# Reading Mutations in a Dihydrofolate Reductase Minibinder

The target is dihydrofolate reductase from Cytophagales, and the binder is a 63-residue minibinder.

Target sequence: MKITAIVAVDKNGAMGVENRLLCHLPDDLKFFKERTLGKTVIMGRRTFESIGKPLPNRYNIILTRQSTYEVDNCLIKHSIPECIDTLETLRGKDEEVFIIGGASIFEQTLAKWDKIILTVIDHEFTEADAFFPNFEAIYNNNSKGGGWNSKKLLLNHTIDERHKYSYSVYEICRDRRYTSKQSQIRQFQFI

Starting binder, the first template: SIREAAAEALRRDLGVDDLELLKAVKEPRGWALIVEINGEPSFLQIKNTRLSEDARRFLAEFA

Folding the sequences together gives this model.
Amino acid sequence: MKITAIVAVDKNGAMGVENRLLCHLPDDLKFFKERTLGKTVIMGRRTFESIGKPLPNRYNIILTRQSTYEVDNCLIKHSIPECIDTLETLRGKDEEVFIIGGASIFEQTLAKWDKIILTVIDHEFTEADAFFPNFEAIYNNNSKGGGWNSKKLLLNHTIDERHKYSYSVYEICRDRRYTSKQSQIRQFQFI
Amino acid sequence: SIREAAAEALRRDLGVDDLELLKAVKEPRGWALIVEINGEPSFLQIKNTRLSEDARRFLAEFA
């Protein structure tokens, strides 16, 4: 099972303010849809409530500690192992699964990510209050970054009528040979 | 088929005309399913308390 985080951040790794996105980037939302369509997405309760409904044409999981939380057309799970166990049975062991936020969910799942699809907005939002974990180490691909040693530019997007800011999208992959996380992942990805 | 029997029972219990059942996993108090509703694939989590005896029986046999 491949676990991919997908997120948009500013120059400093900021993701949002007061449970809202930093800005409106309709072509990045289209890219997000294209990459996640037909796939499983995992999100926190606050992120789900901000979206307002399950993402159409995707398999939606809401991760929450609230034991009585229910939403039609979603699975409600209470831990990452529970998510993985269910997904292996329902979707298969070779499925790509997307972590789509918020900050707490990114923090809880960081150790399990295999890939990051990272949109970086050419602006600094000083009012931001939510941040992507380990942004500097991951983005700069340094030795303290936990094996995030591959960064590929997927696209650049210029300012236009619908986009106040330019942005770039990267694919960042982890080499698990650098950390003890490989033993945890083998145990978790039991074959 | 048992798949179609389960799907028909689910359609009745949920009030949905166009539902296809693809997969089912038993949970302690219900079911986690893959369904298609009007051609759109999705997860469905449903408690036993929302299911008829027929739906529960057919799901158990299908799973």
């Amino acid at each position: 099972m491949k676990i991919t985080a997908i997120v948009a951040v500013d120059k400093n790794g900021a993701m949002g303010v007061e449970n809202r996105l930093l800005c409106h980037l309709p072509d990045d939302l289209k890219f997000f849809k294209e990459r996640t369509l037909g796939k499983t997405v995992i999100m926190g309760r606050r992120t789900f409530e901000s979206i307002g409904k399950p993402l159409p044409n995707r398999y939606n999981i809401i991760l929450t500690r609230q034991s009585t939380y229910e939403v039609d057309n979603c699975l409600i799970k209470h831990s990452i192992p529970e998510c993985i166990d269910t997904l292996e049975t329902l979707r298969g062991k070779d499925e790509e699964v997307f972590i789509i936020g918020g900050a707490s969910i990114f923090e809880q799942t960081l150790a399990k990510w295999d890939k990051i699809i990272l949109t970086v907005i050419d602006h600094e939002f000083t009012e931001a209050d939510a941040f992507f974990p380990n942004f500097e180490a991951i983005y700069n691909n340094n030795s303290k970054g936990g094996g995030w040693n591959s960064k590929k530019l997927l696209l650049n997007h210029t300012i236009d009528e619908r986009h106040k800011y330019s942005y770039s999208v990267y694919e960042i992959c982890r080499d698990r040979r650098y950390t003890s996380k490989q033993s945890q992942i083998r145990q978790f990805q039991f074959i | 088929s048992i798949r179609e029997a389960a799907a028909e029972a689910l359609r009745r219990d949920l009030g949905v005309d166009d539902l296809e059942l693809l997969k089912a996993v038993k949970e302690p108090r219900g079911w986690a399913l893959i369904v298609e509703i009007n051609g759109e694939p999705s997860f469905l989590q449903i408690k036993n308390t929302r299911l008829s005896e027929d739906a529960r029986r057919f799901l158990a046999e299908f799973a």

Every structure and binding effect described here is a computed prediction; nothing has been measured in a laboratory.

## S42N

Would you expect S42N, on strand 3 of the binder, to help it engage the target? No, the mutation is predicted to hinder engagement, so the template keeps S42.

In the template, S42 only grazes the target's Y59 and N73. The longer N42 settles against N73 instead. That looks like a gain in contact, yet predicted binding drops, and the contacts alone don't explain why. A new contact is not automatically a better interface.

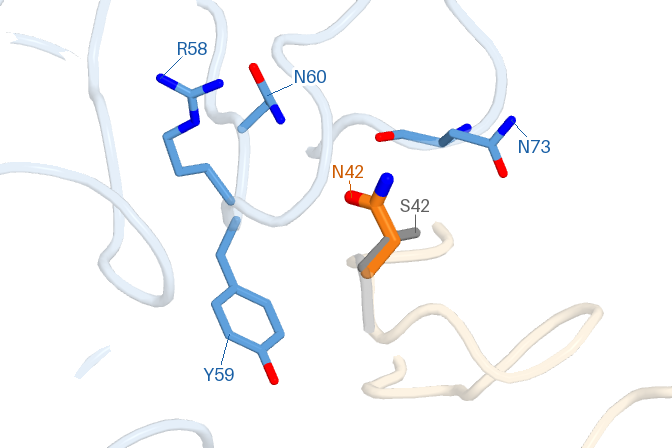
Close-up of S42N, with the old side chain gray, the new one orange, and the target's R58, Y59, N60 and N73 blue. Each close-up shows one of several predicted models, with close polar atoms joined by dashes; only those that persist from model to model count as bonds in the text.

## D17E

Suppose you are deciding whether to order the D17E mutant. Does it bind the target better or worse than the template? Neither; predicted binding is about the same, and the template stays unchanged.

D17 sits in a binder loop and has no steady contact with the target. E17 has none either. Both side chains are acidic, and glutamate is only slightly longer, so a small change away from the interface probably leaves binding alone.

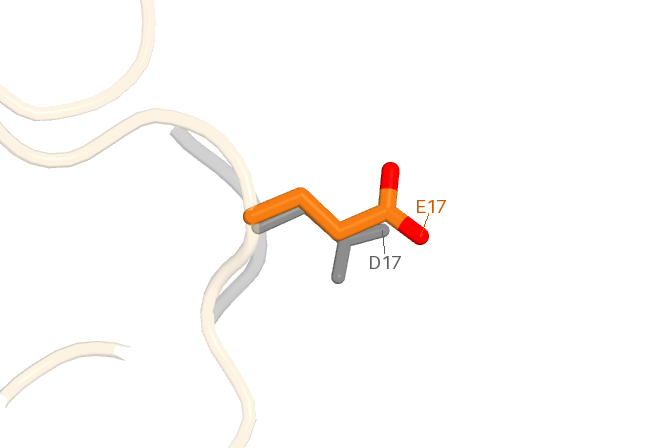
Close-up of D17E, where no target residue is close enough to be drawn.

## K47R

What does K47R, on strand 3, do to the binder's affinity for the target? Nothing meaningful: the predicted affinity holds steady, and K47 remains in the template.

K47 forms a salt bridge with the target's E70. R47 keeps that salt bridge and also rests against E70. Lysine and arginine are both positively charged, so either one can pair with the acidic E70. That shared charge probably matters more here than the extra contact.

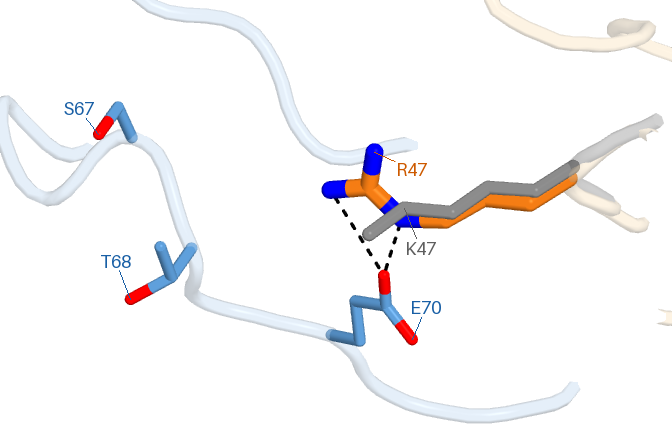
Close-up of K47R, showing the target's S67, T68 and E70.

## A32W

What happens to binding of the target when the binder carries A32W, on strand 2? Binding probably deteriorates, and by a large margin. The template keeps A32.

The small A32 sits against the target's L75. For W32, the model finds no placement it can trust, so no new contacts can be read from it. The likely problem is size: tryptophan is far bulkier than alanine, and a spot that suits a small side chain may have no room for it.

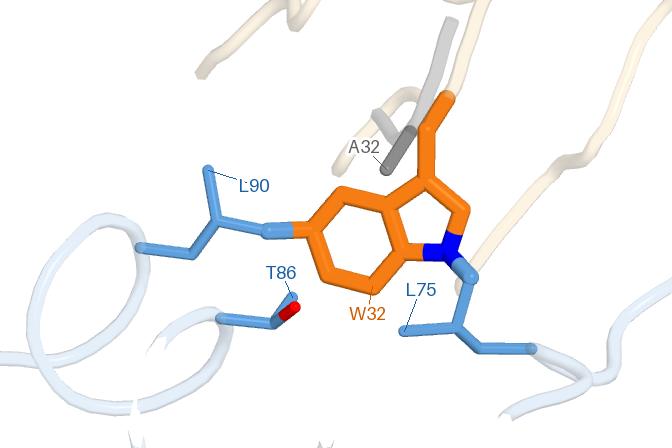
Close-up of A32W, showing the target's L75, T86 and L90.

## E27R

Is E27R, in a binder loop, harmful or helpful to the complex with the target? Harmful, according to the prediction, and severely so. E27 stays in the template.

E27 makes a salt bridge with the target's K77. Arginine replaces that negative charge with a positive one, and the model no longer places the side chain reliably. The likely reason is charge: a favorable pairing is lost, and two positive groups near each other would tend to repel.

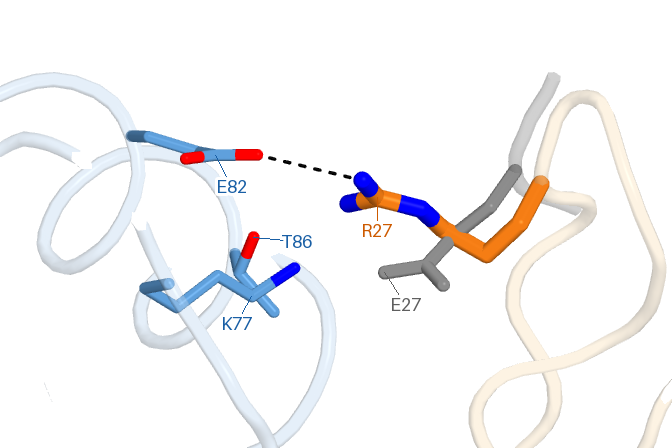
Close-up of E27R, showing the target's K77, E82 and T86.

## L44Q

Is the L44Q mutant, changed on strand 3, predicted to be the better binder here? Yes, it is predicted better, and Q44 becomes part of the template.

L44 makes only light contact with the target's N73, C74 and L75. Q44 sits against N73 and hydrogen-bonds to it, including to its backbone. The probable advantage is polarity: glutamine can hydrogen-bond to a polar neighbor, whereas leucine's side chain cannot.

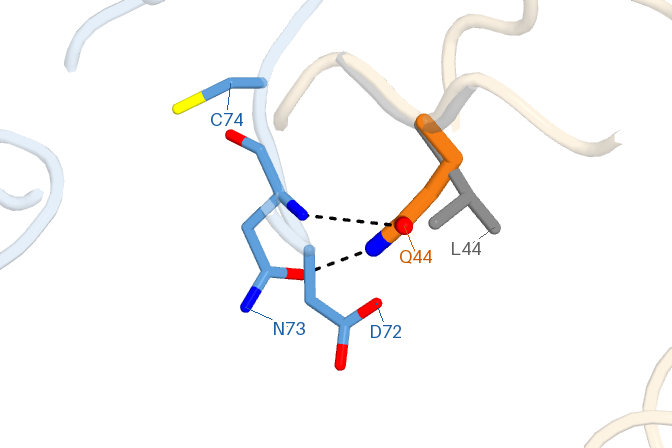
Close-up of L44Q, showing the target's D72, N73 and C74.

## F43H, Q44A and Q45N

Would you expect F43H, Q44A and Q45N, three neighboring mutations on strand 3, to help this binder engage the target? No, together they are predicted to hinder engagement badly. The template keeps F43, Q44 and Q45.

F43 touches a broad group of target residues: T40, Y59, N60, I61, L75, L87, L90 and R91. Q44 hydrogen-bonds to N73, while Q45 rests on L75 and I76 and hydrogen-bonds to the backbone of I76. None of the three replacements has a dependable modelled position. All three established side chains are lost at once, which probably weakens the interface, but the mutant cannot show which loss matters most.

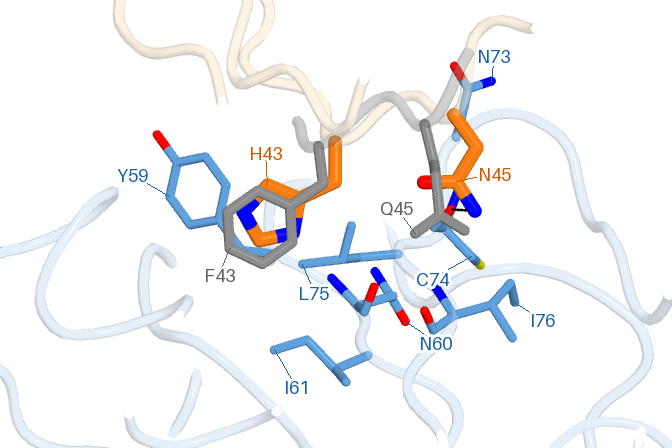
Close-up of F43H and Q45N, showing the target's Y59, N60, I61, N73, C74, L75 and I76.

## V25K, F43W and Q45F

You could also order a mutant carrying V25K on strand 1 with F43W and Q45F on strand 3. Does it bind the target better or worse than the template? Much worse, by prediction, so none of the three mutations is carried forward.

V25 rests on the target's T89 and L90, while F43 and Q45 have the contacts just described. The model gives no trustworthy position for K25, W43 or F45. Q45F removes a side chain that hydrogen-bonds to I76, and phenylalanine's side chain cannot replace that bond. This may contribute, but the three effects cannot be separated here.

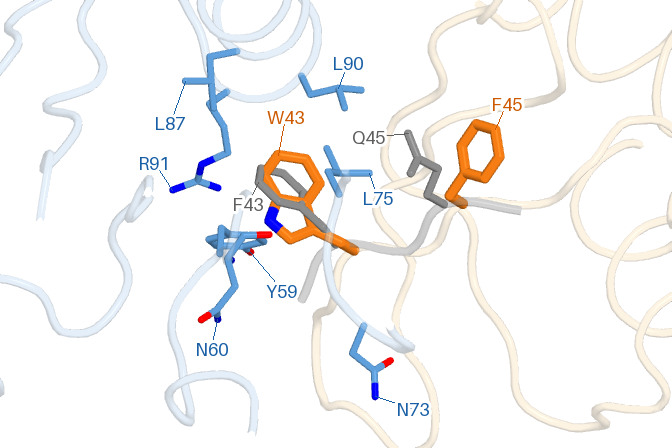
Close-up of F43W and Q45F, showing the target's Y59, N60, N73, L75, L87, L90 and R91.

## V25K

What does V25K, made on its own, do to the binder's affinity for the target? It raises the predicted affinity, and K25 joins the template.

V25 touches T89 and L90. K25 keeps both contacts, adds D85 and T86, and forms a salt bridge with D85. Opposite charges probably account for much of the benefit. Elsewhere, F43 gains contact with C74, while K23 loses its contact with L90.

This also sheds light on the previous mutant: since V25K is favorable alone, the predicted loss there more likely comes from F43W, Q45F or the combination.

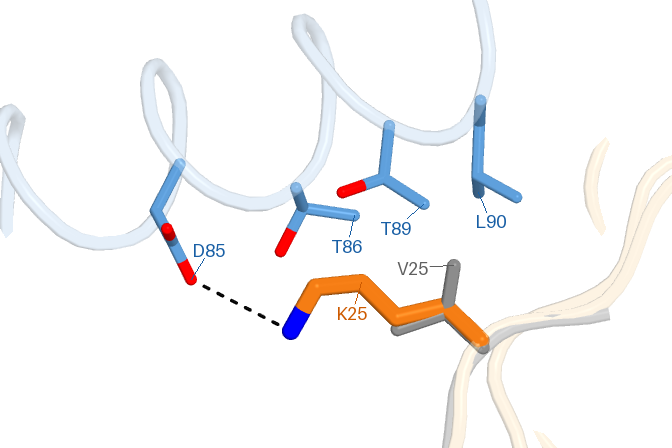
Close-up of V25K, showing the target's D85, T86, T89 and L90.

## I34A, S42N and N48F

What happens to binding of the target when the binder carries I34A on strand 2, S42N on strand 3 and N48F in a loop? Binding probably improves, and all three mutations enter the template.

I34 sits against the target's Y59, L90 and R91; the smaller A34 only brushes Y59 and L90. N42 rests on N73 and hydrogen-bonds to it. Neither N48 nor F48 has a steady target contact. Around them, K23 regains L90 and P41 gains N57 and R58, but E40 loses its hydrogen bond to the backbone of N57. Q44 keeps a hydrogen bond to N73 while losing its other contacts there.

The contacts don't settle which mutation helps. S42N alone was predicted worse in the starting binder, so its effect may depend on its surroundings.

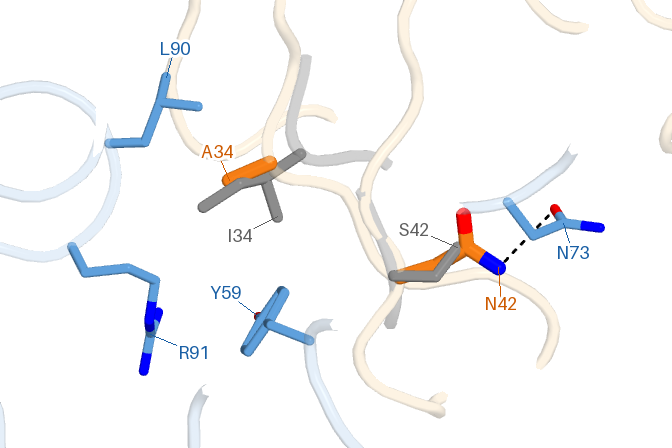
Close-up of I34A and S42N, showing the target's Y59, N73, L90 and R91.

## E40S

Is E40S, on strand 3, harmful or helpful to the complex with the target? Neither; it is predicted to be roughly neutral, and E40 stays in the template.

E40 rests against the target's N57. S40 is smaller and uncharged, but it hydrogen-bonds to the same residue. One modest contact replaces another, which probably explains the level result.

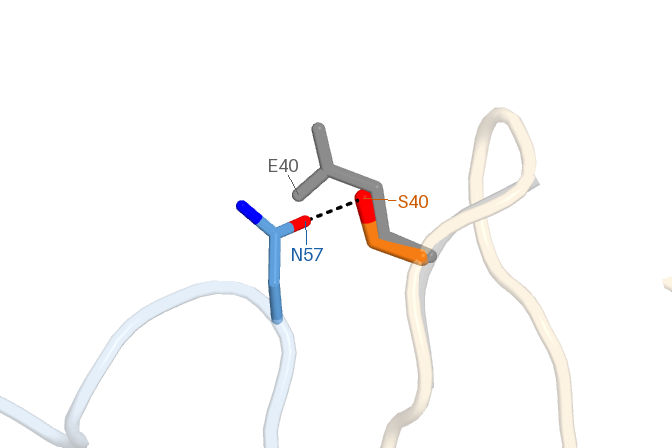
Close-up of E40S, showing the target's N57.

## L33R

Is the L33R mutant, changed on strand 2, predicted to be the better binder here? No, it is predicted far worse, and the template keeps L33.

L33 makes only slight contact with the target's L90, and the model cannot place R33 with confidence. The swap brings in a larger, positively charged side chain where a hydrophobic one sat. Still, the template's K23 and K25 both touch L90, so charge near that residue is not enough to explain the loss. The contacts leave its cause open.

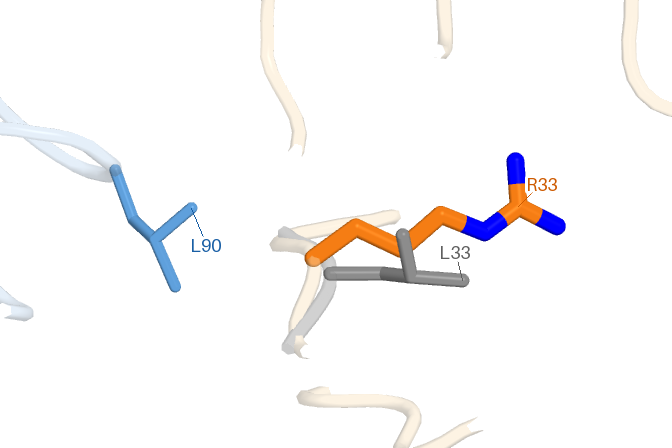
Close-up of L33R, showing the target's L90.

## F43M

Would you expect F43M, on strand 3, to help this binder engage the target? No, it is predicted to hinder engagement, and F43 remains in the template.

F43 now touches Y59, N60, I61, C74, L75, L87, L90 and R91, and its backbone hydrogen-bonds with the backbone of C74. M43 keeps the backbone bond but loses side-chain contact with N60, C74 and L87. K25 also loses its contact with L90. Methionine is hydrophobic but lacks an aromatic ring, so it probably covers this patch less well.

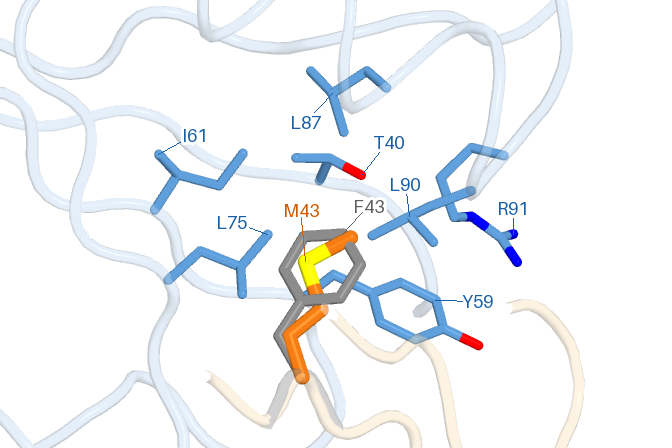
Close-up of F43M, showing the target's T40, Y59, I61, L75, L87, L90 and R91.

## K23E, E40S and F43L

Consider ordering a mutant with K23E on strand 1 plus E40S and F43L on strand 3. Does it bind the target better or worse than the template? Worse, by prediction, and all three mutations are left out.

E23 still touches L90, and S40 again hydrogen-bonds to N57. L43 retains Y59, N60, I61 and L75 but loses C74, L87, L90 and R91; its backbone bond to C74 survives. K25 loses L90 as well. E40S was neutral alone, so it is a less likely culprit, but this mutant cannot separate K23E from F43L.

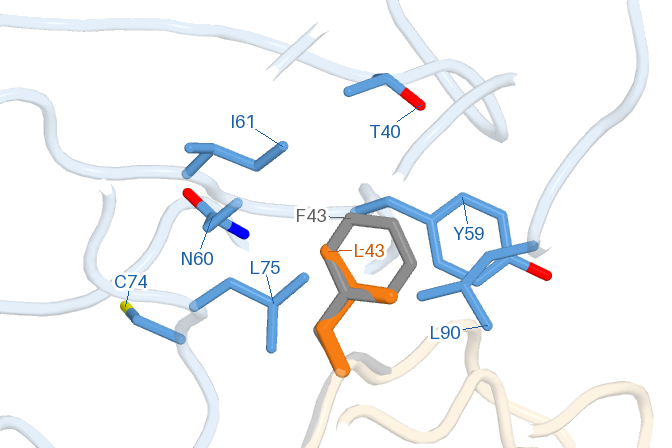
Close-up of F43L in this mutant, showing the target's T40, Y59, N60, I61, C74, L75 and L90.

## F43L

What does F43L alone do to the binder's affinity for the target? It lowers the predicted affinity, so the template keeps F43.

L43 touches only Y59, I61 and L75, though its backbone bond to C74 remains. K25 again loses L90. Leucine is hydrophobic but smaller than phenylalanine and not aromatic, which probably explains the reduced coverage. F43L is therefore enough to cause a predicted loss without K23E or E40S. Whether K23E adds to it remains unknown.

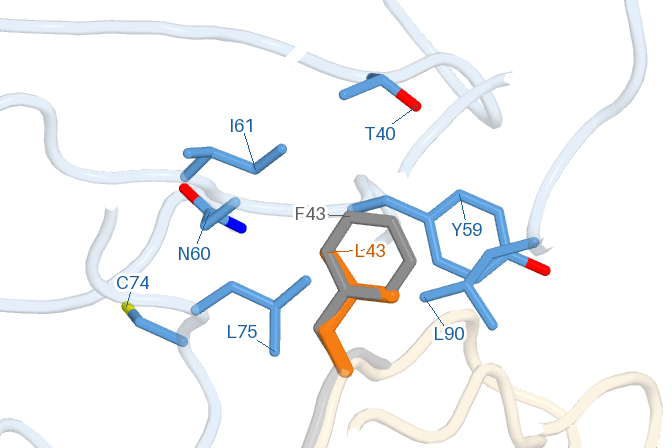
Close-up of F43L, showing the target's T40, Y59, N60, I61, C74, L75 and L90.

## What this target wants from a binder

The best predicted design is the template containing V25K, I34A, S42N, L44Q and N48F. It is predicted to bind far better than the starting binder.

Final binder sequence: SIREAAAEALRRDLGVDDLELLKAKKEPRGWALAVEINGEPNFQQIKFTRLSEDARRFLAEFA

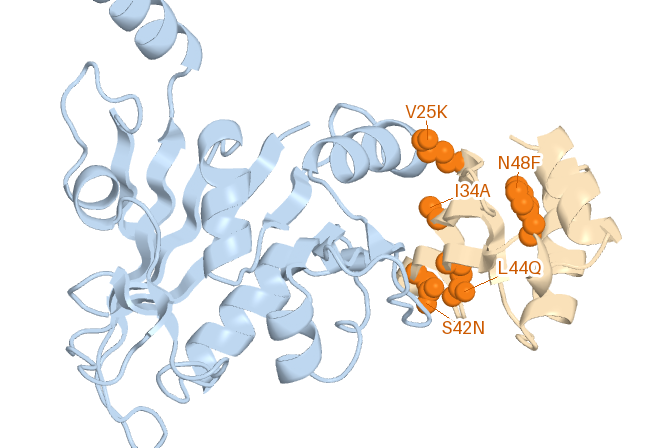
The whole final complex, with the target pale blue, the binder pale orange, and the side chains that differ from the start shown as orange spheres.

The predictions favor phenylalanine at position 43, where it covers a broad, mostly hydrophobic patch including Y59, I61, L75 and L90. Methionine and leucine each look worse alone. Histidine and tryptophan appear only in combinations that fare far worse, so their own effects remain uncertain.

Around that center, charge should match the target. Lysine at 25 suits D85, glutamate at 27 suits K77, and either lysine or arginine at 47 suits E70. Reversing the charge at 27 is predicted to be very costly. Glutamine at 44 suits the polar N73. Glutamine at 45 is worth keeping for its contacts with L75 and I76, although it has been changed only alongside other residues.

Size matters too: the predictions favor small alanine over tryptophan at 32. They also favor leucine over arginine at 33, for reasons the contacts don't reveal. Positions 17 and 40 tolerate the single changes tried.

Alanine at 34, asparagine at 42 and phenylalanine at 48 are best treated as a set, because their predicted benefit appears only together. The broader lesson is to protect the hydrophobic center, match charges around it, and retest a mutation when its surroundings change.